# Mutating a nanobody against a STAS/SEC14 domain protein

The target is a STAS/SEC14 domain-containing protein from Aquabacterium sp., possibly a single domain of it. Its site is a largely helical surface with an adjoining loop.

Target sequence: MPYTMAFDQEGSYLTVIHTGLVTLDELERGRIEATQRLQDANCLRMMVNLLGKQQELSAFDLYRFNVGNAAALPPLLRVAVLHRPEHRREADYMAELAQRSGINLNVFTQHDLAIEWLLSGQRLSDLPLA

Starting nanobody (VHH): QVQLQESGGGLVQAGGSLRLSCAASGTISDFPIMGWYRQAPGKERELVASILRDDYTDYADSVKGRFTISRDNAKNTVYLQMNSLKPEDTAVYYCAVLEAVGPRAGGFEEYWGQGTQVTVSS

In silico complex, binder last:
Amino acid sequence: MPYTMAFDQEGSYLTVIHTGLVTLDELERGRIEATQRLQDANCLRMMVNLLGKQQELSAFDLYRFNVGNAAALPPLLRVAVLHRPEHRREADYMAELAQRSGINLNVFTQHDLAIEWLLSGQRLSDLPLA
Amino acid sequence: QVQLQESGGGLVQAGGSLRLSCAASGTISDFPIMGWYRQAPGKERELVASILRDDYTDYADSVKGRFTISRDNAKNTVYLQMNSLKPEDTAVYYCAVLEAVGPRAGGFEEYWGQGTQVTVSS
Repeated sequence: MPYTMAFDQEGSYLTVIHTGLVTLDELERGRIEATQRLQDANCLRMMVNLLGKQQELSAFDLYRFNVGNAAALPPLLRVAVLHRPEHRREADYMAELAQRSGINLNVFTQHDLAIEWLLSGQRLSDLPLA
Repeated sequence: QVQLQESGGGLVQAGGSLRLSCAASGTISDFPIMGWYRQAPGKERELVASILRDDYTDYADSVKGRFTISRDNAKNTVYLQMNSLKPEDTAVYYCAVLEAVGPRAGGFEEYWGQGTQVTVSS
């Protein structure tokens, strides 16, 4: 399997883990499945763990991925992306593209900082069901 | 409504250089992705190089180290500097622009130039 996903013990966020040669098609398929699981659980927090991703996306694929995110991700979703330090260029542009599209996405190299940021937002249980 | 005009193609001997230009006219956002594709006779169109802003570039393996993509934002123009040309580089080269459109920028438009012939003789 190219990716896995699971909620944390308390159901506060969903983690998606990608490893190996990660393609645009894999990322898009993972987004579809993750979106469904988030919706079923009424969860608005997601960690995307890309520490195992071997290569950066091409500029065209990165741009296409962002367009798909803008079209498909829930508007209130909070996304933390965990990336290898050597992929900082890709991560910085991913965050910039997300910001221009109104997607609440931040990038991190340290797991604990990503979780701290991800959990600092409004809890899902405090919101009406969208 | 973006129109693309390629220029700079032609006939060159192997080992030579060419510089392709693609001028965009019409309304362009401030954050498009731009690039070059090529298509040789009987083959599928393939990505040669792409650029996001000024510094996120990507190249086909077959052209790495020989080709350089760049852009001039003031002129809305993208360039492909092609050095150390080989007969295998013979193709029609197409400029492409992809930009986000629609609500929340959730869709995109692709714009293509008419193509410019590059022929590399041995």

Numbering is sequential along each chain. On the target, the loop Q55 to S58 leads into a helix bearing A59, F60, Y63, R64 and V67, with R89, Y93 and R100 on the helical surface alongside. All structures and binding effects here are model predictions, and experiments might show something different. Each variant is compared with the reference, the best design so far.

## 1. L52F, Y56W and R104P

In the binder's CDR2, L52 lies against target Y63 and Y93, while Y56 contacts A59, L62, R89, E90 and Y93 and hydrogen-bonds to the L57 backbone. R104, in CDR3, bonds to the backbone of target A70 and L73.

This variant is predicted to be a far weaker binder than the reference. It has no reliable pose, so the cause is uncertain; the larger rings may crowd CDR2, and proline cannot supply arginine's hydrogen bonds.

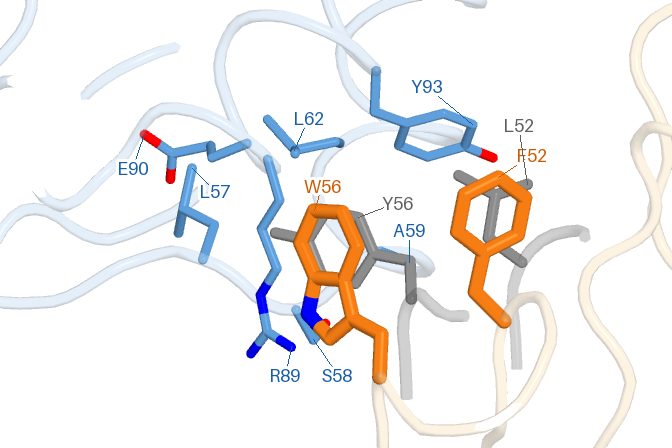
Y56W and L52F near target A59, L62, R89 and Y93, with old side chains gray, new ones orange and target residues blue. Each close-up shows one of several predicted models, with close polar atoms joined by dashes; the text follows the consensus of the predictions, so the two can differ.

## 2. D55E, L98I and G107P

Binder D55 hydrogen-bonds to target Y93, L98 sits against F60, Y63 and R64, and G107 grazes V67.

With these mutations, the modelled binder holds the target less firmly. E55 finds no stable partner, I98 no longer reaches R64, and P107 still only grazes V67. Binder R53 also loses its salt bridge to target E96, and Y56 its backbone bond, suggesting that CDR2 is unsettled.

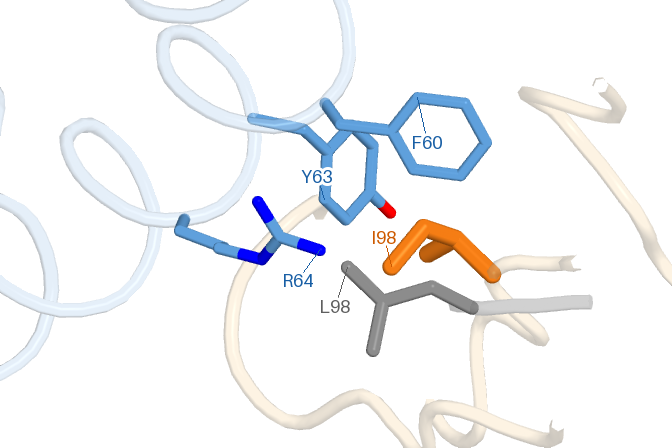
L98I with target F60, Y63 and R64.

## 3. A100F and R104K

Both positions are in CDR3. Binder A100 rests on target Y63 and bonds to it through its own backbone, and R104 reaches the backbone of A70 and L73.

Carrying this pair, the binder is severely impaired in predicted binding, and cannot be placed with confidence. Phenylalanine may be too big for the spot beside Y63, and lysine keeps arginine's charge but offers less scope for hydrogen bonding.

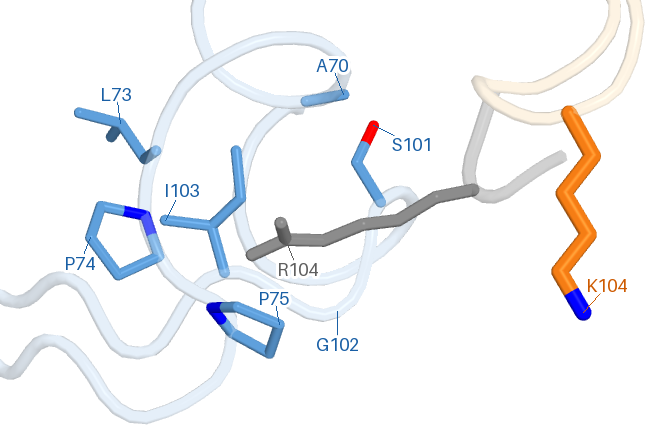
R104K, laid onto the reference pose, near target A70, L73 and S101.

## 4. F31H and F108W

Binder F31, in CDR1, packs against target E96, L97 and R100 and makes a backbone hydrogen bond to Y63. F108, in CDR3, touches V67.

The variant is computed to bind much more weakly. H31 retains only R100, while W108 gains no partner beyond V67. A smaller, more polar ring probably covers the patch around L97 poorly, though tryptophan may share the blame.

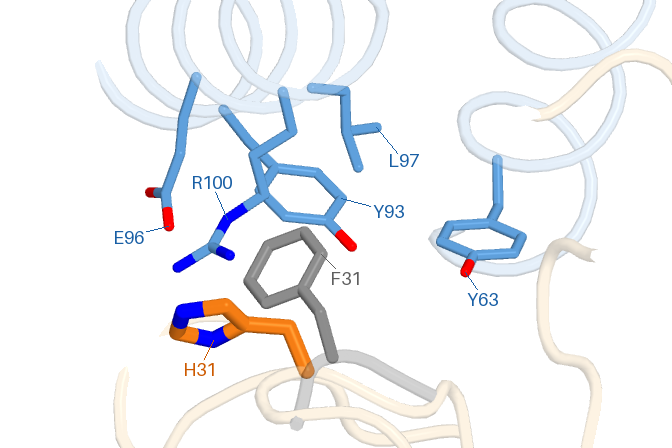
F31H with target Y63, E96, L97 and R100.

## 5. L52I and Y56V

Here β-branched residues replace binder L52, which touches target Y63 and Y93, and Y56, which spans from L57 to Y93.

With both, the predicted hold is far less firm, and the pose shifts. I52 now meets Y93 and L97, and V56 only Y93 and E96. A new salt bridge from binder D55 to target R100 does not compensate. Valine likely cannot bridge the two sides of the site as tyrosine does.

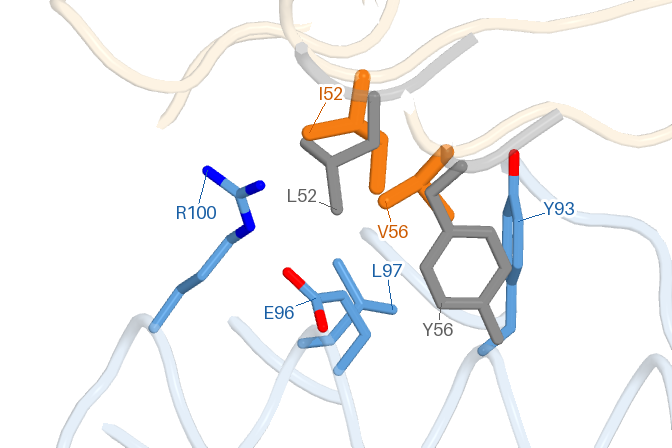
Y56V and L52I near target Y93, E96, L97 and R100, with the old binder laid onto the new pose.

## 6. G35A and L52V

Binder G35, at the end of CDR1, lies just within reach of target F60, and L52 contacts Y63 and Y93.

Predicted binding is impaired. A35 adds no real contact, V52 keeps only Y93, and the binder moves, drawing its Y37 off target F60 and its I33 off Y63. Even a methyl group may disturb the fit around F60, but the shorter side chain at 52 could also contribute.

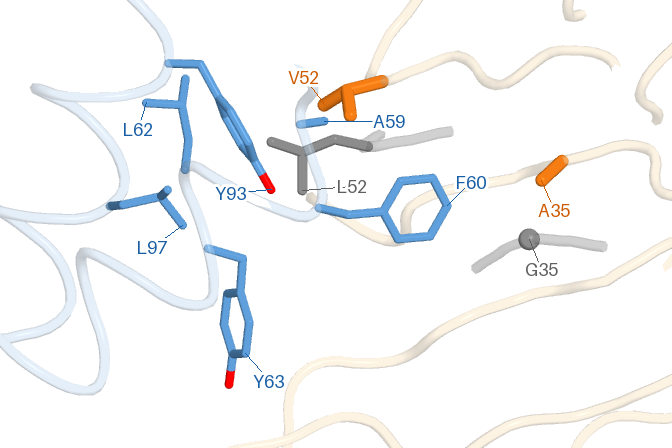
L52V and G35A with target A59, F60, Y63 and Y93.

## 7. G35R and T57N

Neither binder residue makes much contact: G35 skims target F60, and T57, in CDR2, skims R89.

This variant is expected to be a far weaker binder, and no dependable pose emerges. A long, charged arginine plausibly has no room where glycine faced the F60 ring. The effect of T57N cannot be separated out.

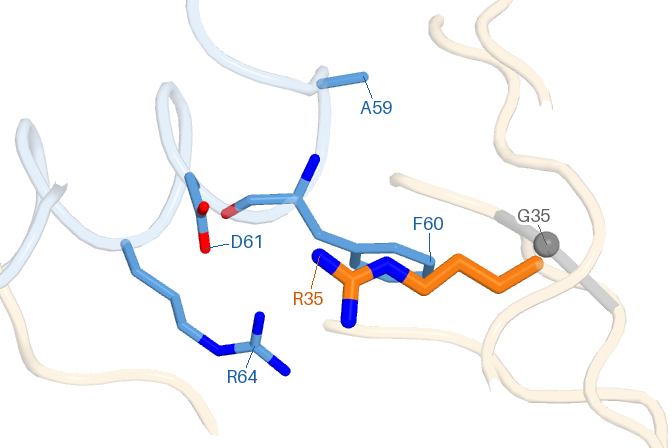
G35R, laid onto the reference pose, near target A59, F60, D61 and R64.

## 8. L52V and D58S

Both mutations are in CDR2, where binder L52 touches target Y63 and Y93, and D58 leans on the target's S58.

With this pair, the binder is predicted to hold the target more firmly, and it becomes the reference. V52 contacts A59 and Y93, while the new serine only brushes the target. Binder S50 gains a hydrogen bond to the A59 backbone, L47 reaches target S58, and F108 reaches Y63, although A100 loses its bond to Y63.

Smaller side chains may let CDR2 settle closer. Since L52V fared worse alongside G35A, its partner mutation evidently matters.

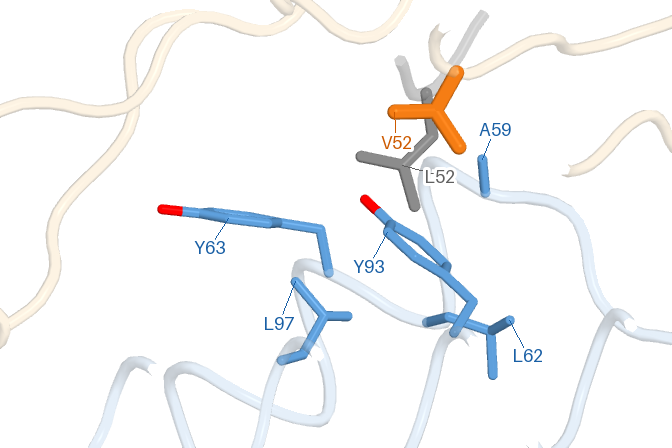
L52V with target A59, L62, Y63 and Y93.

## 9. A96W and L98Y

In the new reference, binder A96 and L98 both contact target F60 from CDR3, and L98 also touches Y63.

Carrying the two aromatics, the binder is greatly impaired in computed binding and has no trustworthy pose. F60 is already surrounded by binder side chains, so extra rings probably overfill the space.

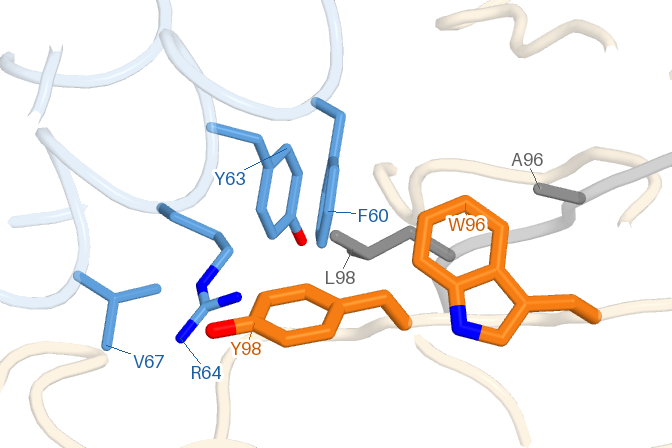
L98Y and A96W with target F60, Y63, R64 and V67.

## 10. V52L and F108T

Binder V52 sits against target A59 and Y93, and F108 now covers Y63, R64 and V67.

The variant is a weaker binder in the prediction. L52 touches only Y93 and T108 only V67, while binder A96 loses target F60. Binder D30 regains a salt bridge to target R100, but that is not enough. Threonine is probably too small to cover the helix face, though the return to leucine may cost something too.

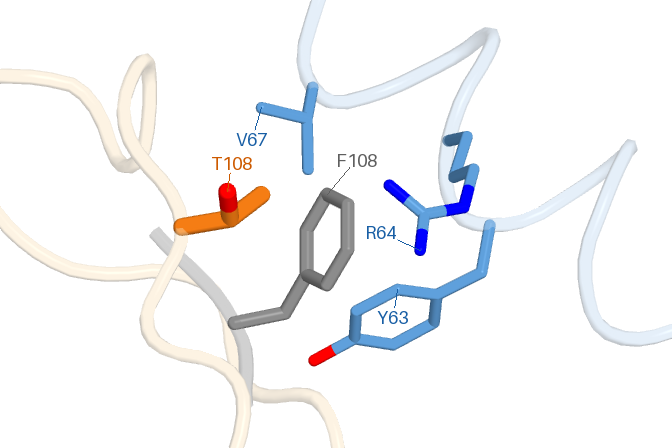
F108T with target Y63, R64 and V67.

## 11. I33V, D55G and E110L

Binder I33, in CDR1, contacts target A59, F60 and Y63. D55 makes a backbone hydrogen bond to R89 but sits near the like-charged E96, and E110, in CDR3, forms a salt bridge with R64.

With all three, the modelled hold is firmer, and this variant becomes the reference. V33 keeps the same partners, G55 hardly contacts the target, and L110 trades the salt bridge for packing against F60. Binder P32 also gains target Y63, and S50 packs against A59. Relief of charge repulsion and more nonpolar cover for F60 are plausible reasons, but no mutation can be credited alone.

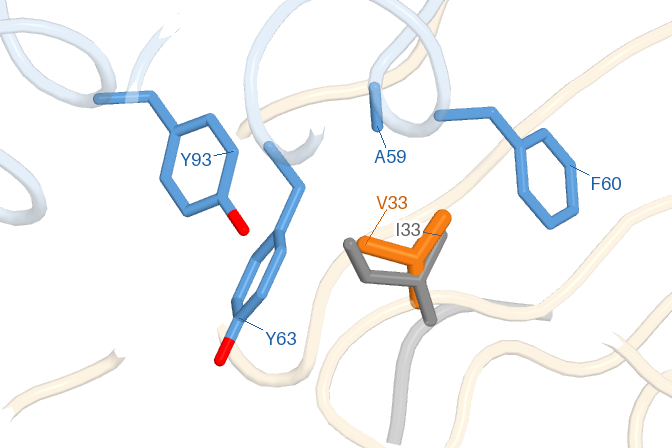
I33V with target A59, F60, Y63 and Y93.

## 12. P32S, Y56F and S58T

Binder P32 rests on target Y63, Y56 makes its broad contacts and its bond to the L57 backbone, and the binder's S58 just brushes the target.

Binding is predicted to be impaired. S32 has no steady contact, and V33 loses Y63 as well. F56 keeps most of the packing but gives up target E56 and the hydrogen bond, while T58 gains contact with target L57 and S58. The missing hydroxyl and a more flexible CDR1 may outweigh that gain.

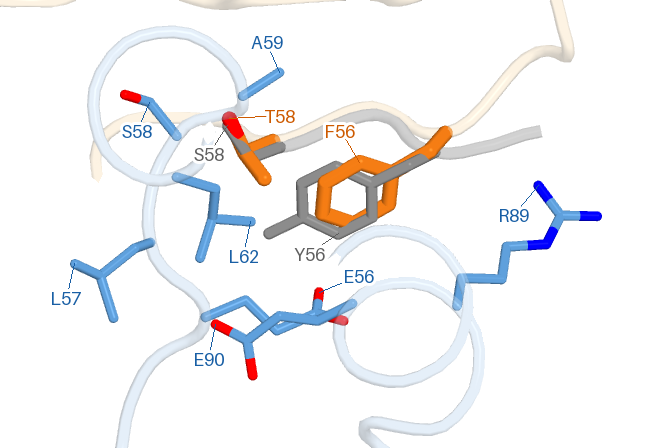
Y56F and S58T with target E56, L57, S58, A59 and R89.

## 13. G35N and A96P

Both binder residues face target F60, G35 at the edge of contact and A96 directly against it.

This variant is predicted to bind far more weakly, with no credible pose. Asparagine may crowd F60, and proline may distort the strand leading into CDR3. Every variant with a side chain at 35 has fared worse, although each carries a second mutation.

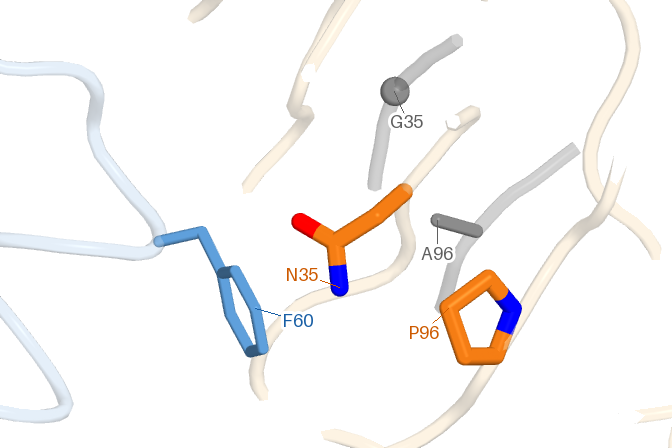
G35N and A96P with target F60.

## 14. V52L and G55D

These mutations restore two starting CDR2 residues. In the reference, binder V52 contacts target Y93 and G55 grazes R89.

With the reversions, the binder is expected to hold less firmly. Yet L52 regains Y63, and D55 hydrogen-bonds to R89 and Y93. Elsewhere, binder P32 loses target Y63, L47 loses S58, and D61 loses its bond to Q55. The local gains seem to come at the expense of the wider fit.

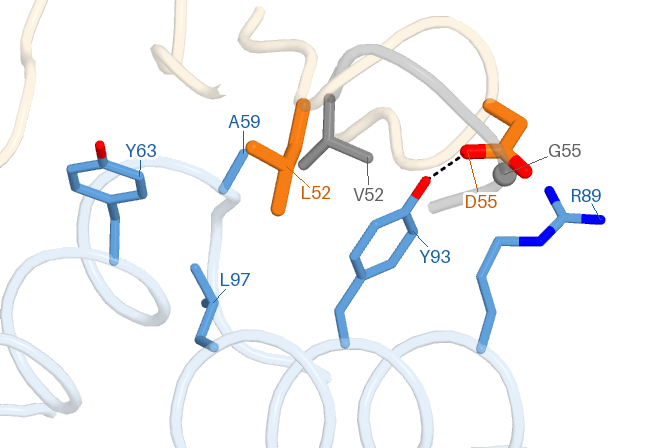
V52L and G55D with target A59, Y63, R89 and Y93.

## 15. R104N and G106F

In CDR3, binder R104 now makes a backbone hydrogen bond to target S101, and G106 lies lightly against V67.

Carrying this pair, the binder is essentially unchanged in predicted binding, and the reference stays. N104 has no persistent contact, while F106 packs against target A70. The loss and gain may cancel, or this edge of the interface may contribute little.

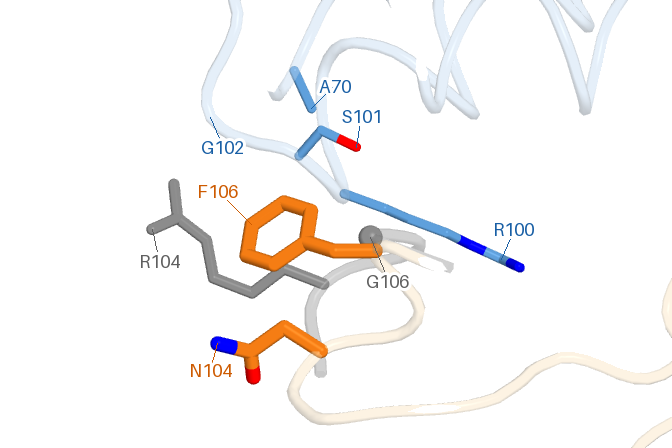
R104N and G106F with target A70, R100, S101 and G102.

## What the target wants

The best design is variant 11, carrying I33V, L52V, D55G, D58S and E110L. It has a confidently modelled interface and is predicted to bind far better than the start.

Final sequence: QVQLQESGGGLVQAGGSLRLSCAASGTISDFPVMGWYRQAPGKERELVASIVRDGYTSYADSVKGRFTISRDNAKNTVYLQMNSLKPEDTAVYYCAVLEAVGPRAGGFELYWGQGTQVTVSS

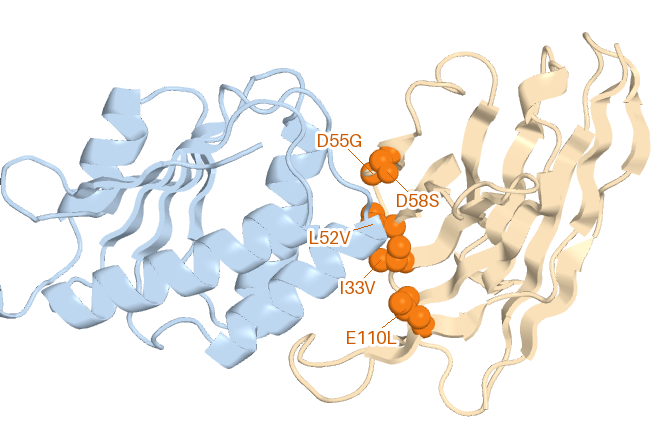
The final complex, with the target pale blue, the binder pale orange and side chains that differ from the start as orange spheres.

The predictions favor close, mostly nonpolar packing around target F60, supplied by binder V33, Y37, L47, S50, A96, L98 and L110, with glycine kept at 35. Target Y63 is covered by binder P32, V33, L98, A105 and F108, whose ring extends to R64 and V67.

In CDR2, they favor tyrosine at 56, packing across the site and bonding to the target's L57 backbone, with compact neighbors: valine at 52, glycine at 55 and serine at 58. Binder S50 and D61 add hydrogen bonds to target A59 and Q55.

They disfavor added bulk at binder positions 35, 96 and 98, small replacements at 56 or 108, and probably an acid at 55, near target E96. These preferences are inferred from mutations made in combination, but overall the models reward a snug fit more than extra salt bridges.